Biochemist: The target is a VRR-NUC domain-containing protein from Deinococcus.

Target sequence: MDLTEAETEAQISDILIRHGWYPVKTDAALVIRGRGRVPRSHIPQGFPDMTYLLALSGTPLCLAALVETKTVTGKLSDAQTAKHAELRDLYGIRTHVLREPAQALALVGEGRRVVGLLRDRQQGRGP

Starting nanobody, numbered sequentially along the chain: QVQLVESGGGLVQPGRSLRLSCAASGYDISDKVSAWYRQAPGKQRELVASILFDGSTYYADSVKGRFTISRDNGKNTVYLQMNSLKPEDTAVYYCNVDAGKYWGQGTQVTVSS

Co-folded model of the target and the binder:
Amino acid sequence: MDLTEAETEAQISDILIRHGWYPVKTDAALVIRGRGRVPRSHIPQGFPDMTYLLALSGTPLCLAALVETKTVTGKLSDAQTAKHAELRDLYGIRTHVLREPAQALALVGEGRRVVGLLRDRQQGRGP
Amino acid sequence: QVQLVESGGGLVQPGRSLRLSCAASGYDISDKVSAWYRQAPGKQRELVASILFDGSTYYADSVKGRFTISRDNGKNTVYLQMNSLKPEDTAVYYCNVDAGKYWGQGTQVTVSS
Repeated sequence: MDLTEAETEAQISDILIRHGWYPVKTDAALVIRGRGRVPRSHIPQGFPDMTYLLALSGTPLCLAALVETKTVTGKLSDAQTAKHAELRDLYGIRTHVLREPAQALALVGEGRRVVGLLRDRQQGRGP
Repeated sequence: QVQLVESGGGLVQPGRSLRLSCAASGYDISDKVSAWYRQAPGKQRELVASILFDGSTYYADSVKGRFTISRDNGKNTVYLQMNSLKPEDTAVYYCNVDAGKYWGQGTQVTVSS
């Protein structure tokens, strides 16, 4: 049976967490407040569902990977398409649409590469 | 032309071991993620194990402690050592390189009395 979107997201998160990434849910889901349900008003419409953070030890910064999880055949909504284009075109921020858990390993690899380069520079082994 | 050729599958009794090999040609795997997936009849393909360029590894909970992924960059080959095999390990095993980009044809592993 094919994985659901939720199952795919859970497996992606498991891979990233095991490799040191911290998961943050960044979708515009409704939350219960008082007697009603309201959106997370600070999250822009169409923003990727998950943001994964990786420490850059010895600096005031971290890496962030913005991830939208879809089923194999799932499509971005109009809001998602517009927001991803805005992030790319105005800010140079790449988003990632992942449809199977193995694709998270590319982010793991890129994060390990950046952390390795930083560690080498801090220890005097870089350019 | 990129090719991934799996070998080492077969029929074995429970408790025995097998070693799968995946030889890559046309693509250098040394700085890529390599992985083994498996698919049993009527089930979804699942990630079994992966290995990064720096040697760090991931294992599915169902195989931890029994399976070991490794890589020989000189031979451009990734391996899966499968110990203490169980009937539920019966599946077609697929080699994957570059986080889903390239796939082998699969090798059958059958664990049965």

Structural biologist: Every structure and binding outcome here is computed rather than measured.

Biochemist: What does changing the binder's aspartate 54 to tyrosine do?

Structural biologist: It is predicted to be very damaging. Asp54, in CDR2, forms a salt bridge with the target's Arg112, and with tyrosine the model finds no reliable placement for the binder. Losing the negative charge opposite that arginine is a plausible cause.

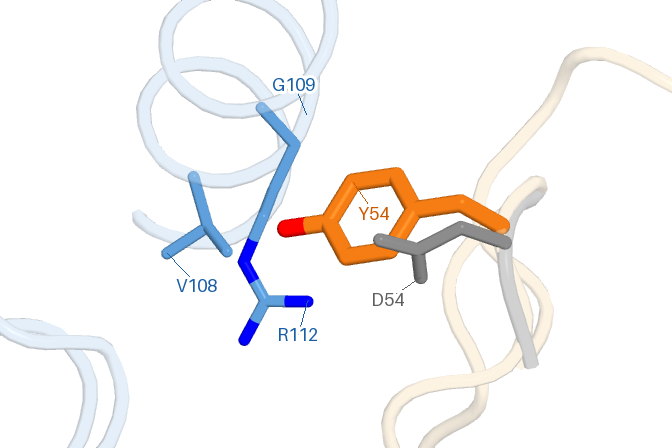
Aspartate 54 to tyrosine, overlaid on the parent's pose near Val108, Gly109 and Arg112, with the old side chain gray, the new one orange and target residues blue. These views use one predicted model apiece and draw its polar contacts as dashes; the text goes by what most predictions agree on, which may be fewer bonds.

Biochemist: And alanine 99 to tryptophan, in CDR3?

Structural biologist: That scores far below the parent, the best design so far. Ala99 nestles against Gln103, Leu105 and Ala106 on a target helix, while the tryptophan design has no dependable pose. A spot that suits a methyl group probably lacks room for an indole.

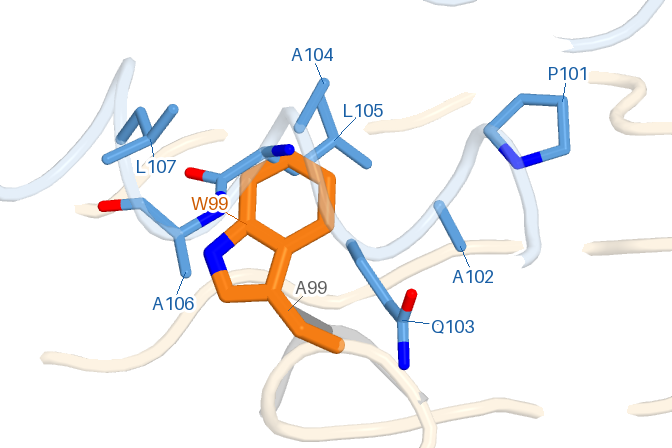
Alanine 99 to tryptophan, overlaid on the parent's pose beside target residues Pro101 to Leu107.

Biochemist: How about tyrosine 58 to isoleucine?

Structural biologist: By the model, it is much less likely to bind. Tyr58, in CDR2, hydrogen-bonds to the target's Asp14 and lies against Arg18 and His19. Isoleucine has neither the hydroxyl nor the flat ring, which may be why no convincing complex emerges.

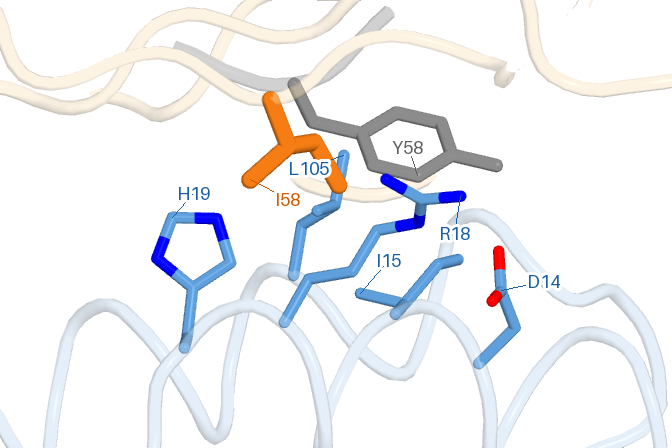
Tyrosine 58 to isoleucine, with the target's Asp14, Ile15, Arg18 and His19.

Biochemist: What happens with serine 50 to tyrosine, also in CDR2?

Structural biologist: The substitution is predicted to be highly advantageous. Serine touches only the target's Leu105; tyrosine keeps that contact and reaches His19, both resting against it and hydrogen-bonding to it. The ring seems to span the gap between two target helices. Nearby, the binder's Tyr58 leaves Asp14 and Arg18 and hydrogen-bonds to Arg112, while Ser56 loses its bond to that arginine. This design becomes the parent.

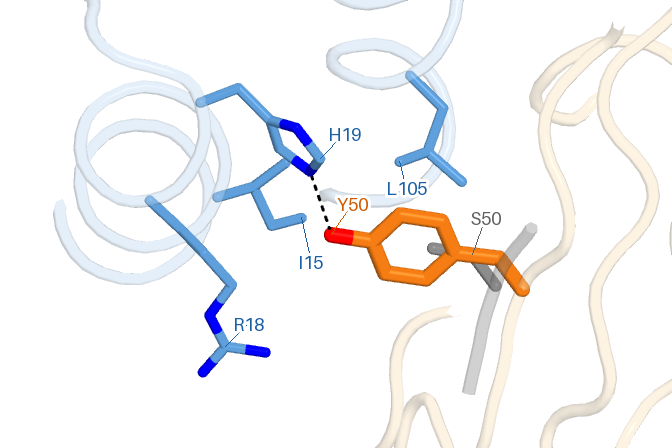
Serine 50 to tyrosine, with the target's Ile15, Arg18, His19 and Leu105.

Biochemist: With Tyr50 in place, what about aspartate 31 to isoleucine?

Structural biologist: It scores below the parent. This CDR1 residue hydrogen-bonds to the target's Arg113 through its backbone, and isoleucine does the same; the binder's Ser56 even regains its bond to Arg112. The contacts don't explain the drop, though a negative charge may be preferable near these arginines.

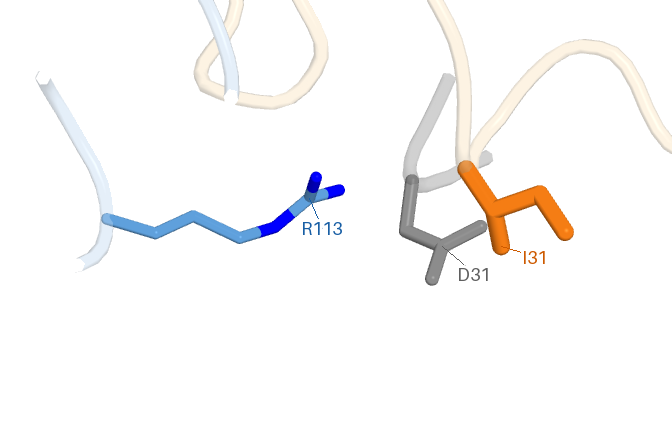
Aspartate 31 to isoleucine, beside the target's Arg113.

Biochemist: How does aspartate 54 to tyrosine fare in this parent?

Structural biologist: Again it is predicted to be severely damaging. The salt bridge to the target's Arg112 is no longer possible, and the binder has no trustworthy pose. Tyr50 does not make up for it.

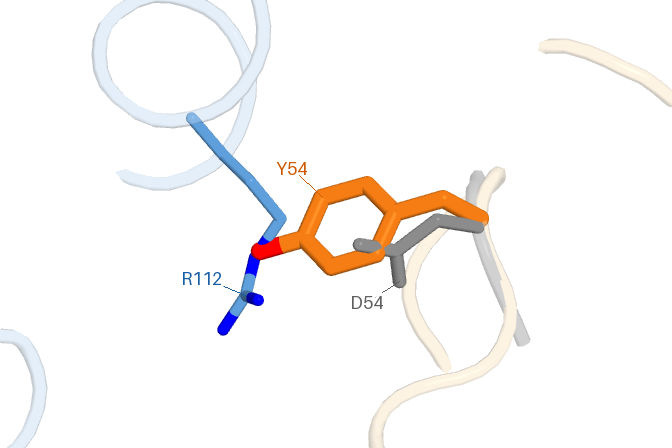
Aspartate 54 to tyrosine, overlaid on the parent's pose next to the target's Arg112.

Biochemist: And aspartate 54 to glutamate?

Structural biologist: The model makes it less likely to bind, though the drop is smaller than with tyrosine. Glutamate keeps the salt bridge with the target's Arg112, and the binder's Ser56 gains a hydrogen bond to the same residue. Charge alone therefore seems insufficient; the shorter, less flexible aspartate may fit better.

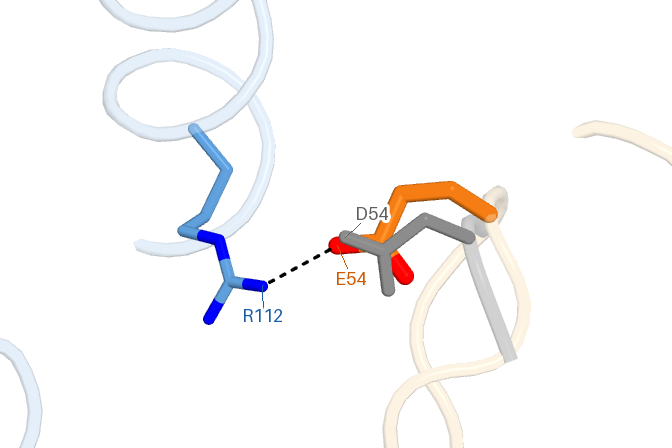
Aspartate 54 to glutamate, beside the target's Arg112.

Biochemist: What of leucine 52 to serine together with tyrosine 59 to tryptophan?

Structural biologist: The pair scores far below the parent. In CDR2, Leu52 leans on the target's Val108 and Arg112, and the backbone of Tyr59 hydrogen-bonds to Arg18. The new design cannot be placed with confidence. Serine removes hydrophobic surface and tryptophan adds bulk, and either could be responsible.

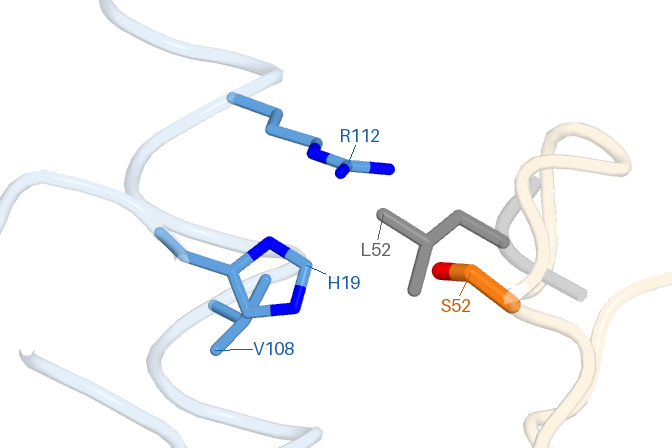
Leucine 52 to serine, with the target's His19, Val108 and Arg112.

Biochemist: And aspartate 31 to glutamine with phenylalanine 53 to threonine?

Structural biologist: Together they are predicted to be damaging. Asp31 has its backbone bond to the target's Arg113, and Phe53, in CDR2, covers Gly109, Arg112 and Arg113. Neither replacement keeps a lasting contact, although the binder's Ser56 picks up a hydrogen bond to Arg112. The hold on this end of the helix appears looser, but the two effects can't be separated.

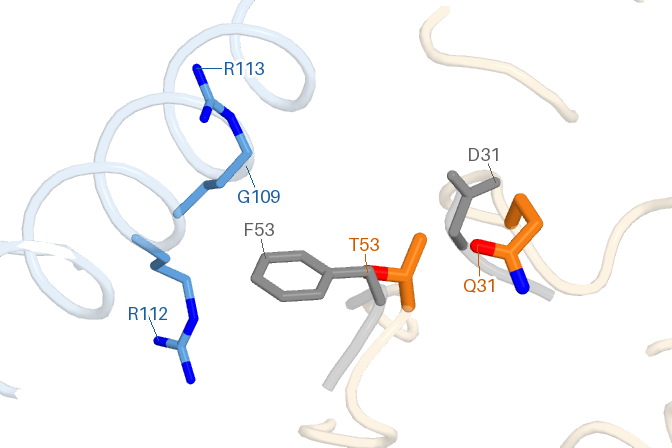
Phenylalanine 53 to threonine and aspartate 31 to glutamine, with the target's Gly109, Arg112 and Arg113.

Biochemist: What comes of valine 33 to serine plus serine 56 to phenylalanine?

Structural biologist: This design is more likely to bind, by the model. Ser33, in CDR1, touches the target's Leu105 as valine does. In CDR2, Ser56 only grazes Arg112, whereas Phe56 lies against both Arg112 and His19, flat groups that suit an aromatic ring. The binder's Tyr58 shifts from His19 and Arg112 to rest on Arg18, both it and Tyr50 hydrogen-bond to that arginine, and Leu47 leaves the target's Ile15. Neither substitution can be credited alone, and both pass into the new parent.

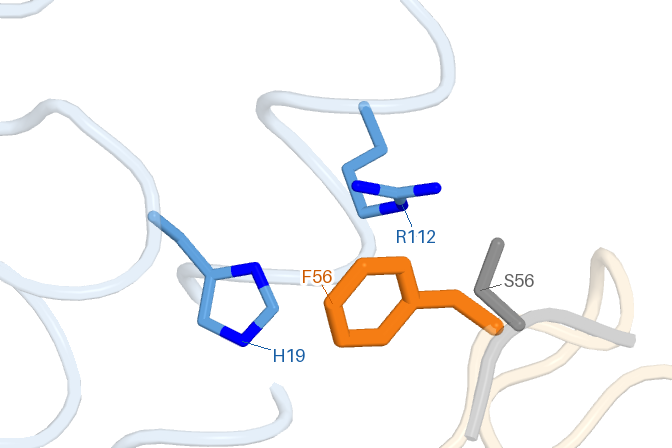
Serine 56 to phenylalanine, with the target's His19 and Arg112.

Biochemist: Does glycine 55 to aspartate make a difference?

Structural biologist: It is predicted to be tolerated, scoring about level with the parent. Neither residue makes a persistent contact from this CDR2 position, so the added charge seems to have no partner. Gly55 stays.

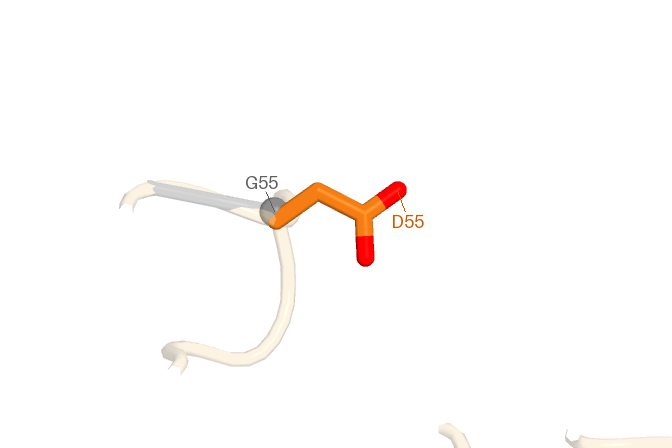
Glycine 55 to aspartate, with no target residue close enough to be drawn.

Biochemist: What about tyrosine 50 to aspartate?

Structural biologist: That falls far below the parent's score. Aspartate still hydrogen-bonds to the target's His19 and touches Leu105, but loses the bond to Arg18 and the snug fit against His19. The binder's Ser33 loses Leu105 and Tyr58 its bond to Arg18, while framework residues Gln44 and Arg45 gain bonds to the target's Gln11. A hydrogen bond to His19 apparently cannot stand in for the whole tyrosine.

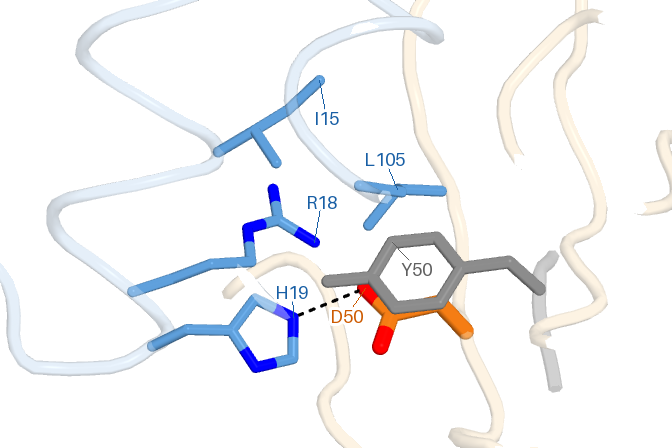
Tyrosine 50 to aspartate, with the target's Ile15, Arg18, His19 and Leu105.

Biochemist: And tyrosine 50 to serine, the starting residue?

Structural biologist: The reversal is predicted to be strongly damaging. Serine retains only the contact with the target's Leu105, presumably being too short to reach Arg18 or His19. The binder's Asp31 also loses a salt bridge with Arg113. Framework contacts gained with the target's Glu7, Gln11 and Ile15 do not compensate.

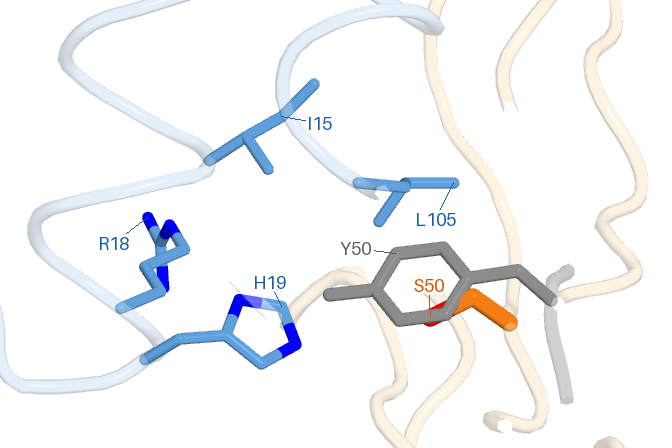
Tyrosine 50 to serine, with the target's Ile15, Arg18, His19 and Leu105.

Biochemist: How does asparagine 96 to leucine do, in CDR3?

Structural biologist: It scores above the parent and takes its place. Both side chains merely brush the target's Ala102, so the direct contact doesn't explain the gain. Elsewhere, the binder's Tyr37 now rests against Glu100 and hydrogen-bonds to it, and Arg45 forms a salt bridge with Asp2, while Tyr50 sits less closely against His19. Leucine may act indirectly, helping the framework settle onto the target's acidic loop residues.

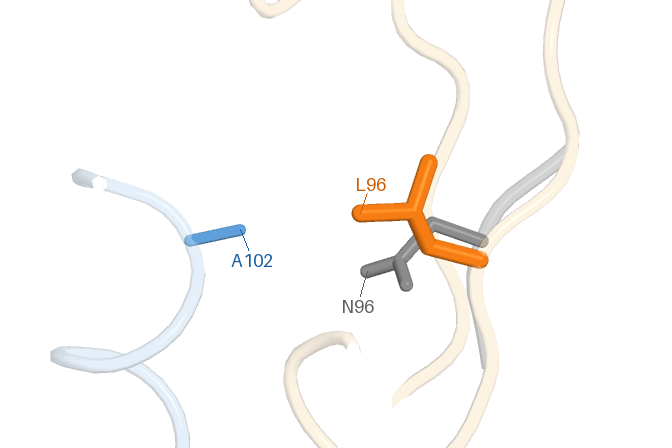
Asparagine 96 to leucine, beside the target's Ala102.

Biochemist: With Leu96 carried forward, what about tyrosine 58 to leucine?

Structural biologist: The model rates it less likely to bind. Leucine still lies against the target's Arg18 but cannot hydrogen-bond to it, and Tyr50 loses its bond there too, although the binder's Leu52 gains contact with Val108. As with isoleucine, a purely aliphatic side chain seems a poor match for this polar patch.

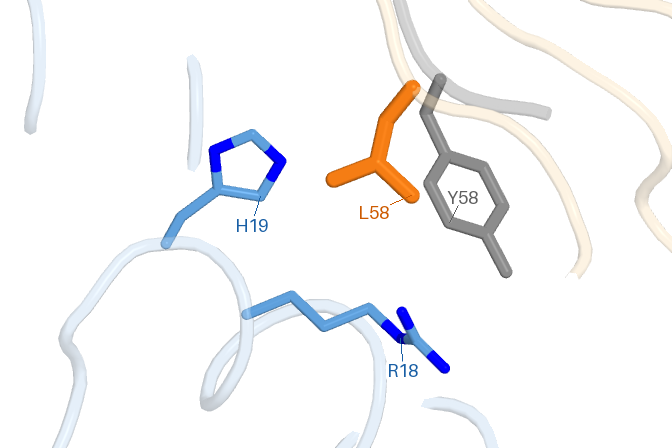
Tyrosine 58 to leucine, with the target's Arg18 and His19.

Biochemist: And serine 33 to asparagine with tyrosine 50 to methionine?

Structural biologist: The combination is predicted to be very damaging. In the parent both positions touch the target's Leu105, and Tyr50 hydrogen-bonds to Arg18 and His19. The new design yields no reliable pose. Methionine lacks the ring and hydroxyl, which fits the other losses at position 50, but asparagine may contribute too.

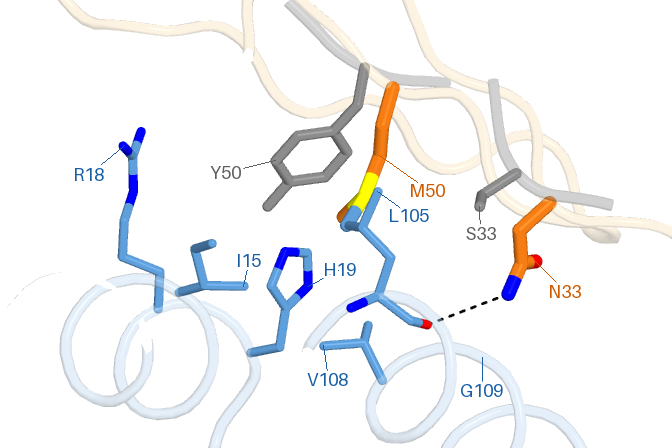
Tyrosine 50 to methionine and serine 33 to asparagine, with the target's Ile15, Arg18, His19 and Leu105.

Biochemist: What does tyrosine 50 to valine give?

Structural biologist: A design that scores far below the parent. Valine touches the target's Leu105 but makes no hydrogen bonds to Arg18 or His19. The binder's Leu47 regains Ile15, yet Ser33 loses Leu105, Tyr37 no longer rests on Glu100, and Gln44 leaves Met1. Hydrophobic contact with Leu105 alone appears insufficient.

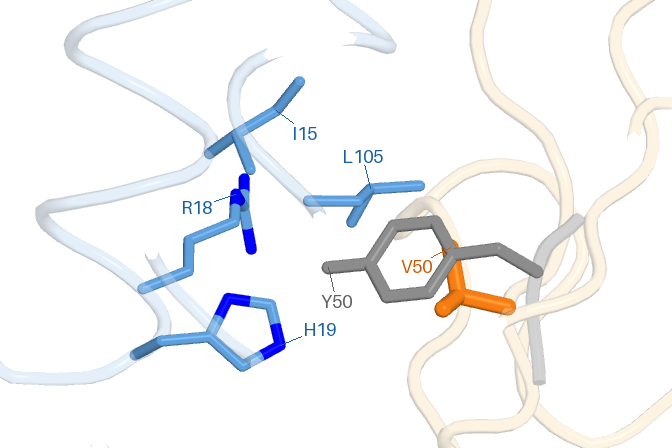
Tyrosine 50 to valine, with the target's Ile15, Arg18, His19 and Leu105.

Biochemist: And phenylalanine 53 to leucine?

Structural biologist: It is far less likely to bind, by the model. Phe53 covers the target's Gly109, Arg112 and Arg113, whereas leucine holds no stable contact. The binder's Asp31 also loses its backbone bond to Arg113, and Gln44 its contact with Met1. Glycine leaves a shallow opening on the helix, which a broad ring probably fills better between the arginines.

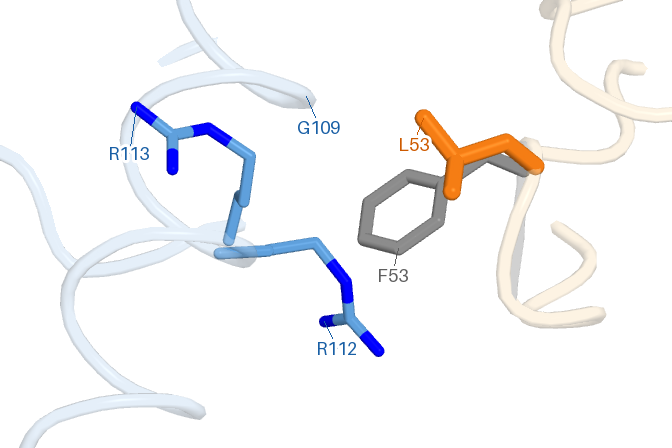
Phenylalanine 53 to leucine, with the target's Gly109, Arg112 and Arg113.

Biochemist: Which design comes out best overall?

Structural biologist: The one combining valine 33 to serine, serine 50 to tyrosine, serine 56 to phenylalanine and asparagine 96 to leucine. It scores far above the start, and its predicted interface is confident.

Its sequence is: QVQLVESGGGLVQPGRSLRLSCAASGYDISDKSSAWYRQAPGKQRELVAYILFDGFTYYADSVKGRFTISRDNGKNTVYLQMNSLKPEDTAVYYCLVDAGKYWGQGTQVTVSS

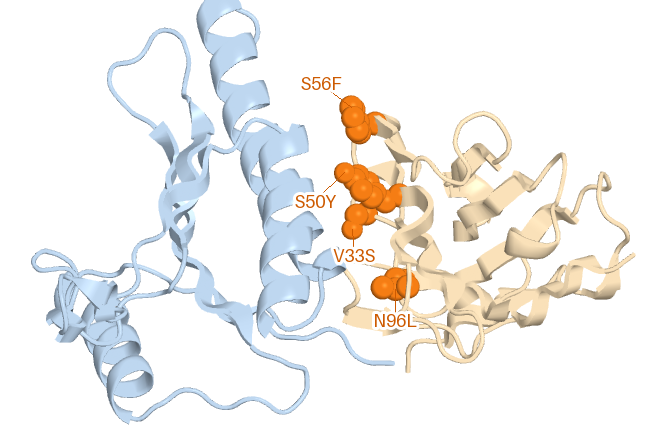
The whole final complex, with the target pale blue, the binder pale orange and side chains that differ from the start as orange spheres.

Biochemist: So what does this target want from a binder?

Structural biologist: The predictions favor aromatic CDR2 side chains across two target helices. Tyr50 links Leu105 to Arg18 and His19, Tyr58 also hydrogen-bonds to Arg18, and Phe53 covers Gly109 and the neighboring arginines. Phe56 lies against His19 and Arg112, though its predicted benefit comes paired with Ser33. Aspartate is favored at binder positions 54 and 31, opposite the target's Arg112 and Arg113, and Leu52 adds contact with Arg112.

In CDR3, the predictions favor a small residue at 99 and leucine over asparagine at 96. The framework's Tyr37, Gln44 and Arg45 complete the modelled interface around the target's Glu100 and N-terminus. They argue against small or aliphatic replacements for the rings at 50, 53 and 58, against lengthening or neutralizing Asp54, and against a bulky residue at 99.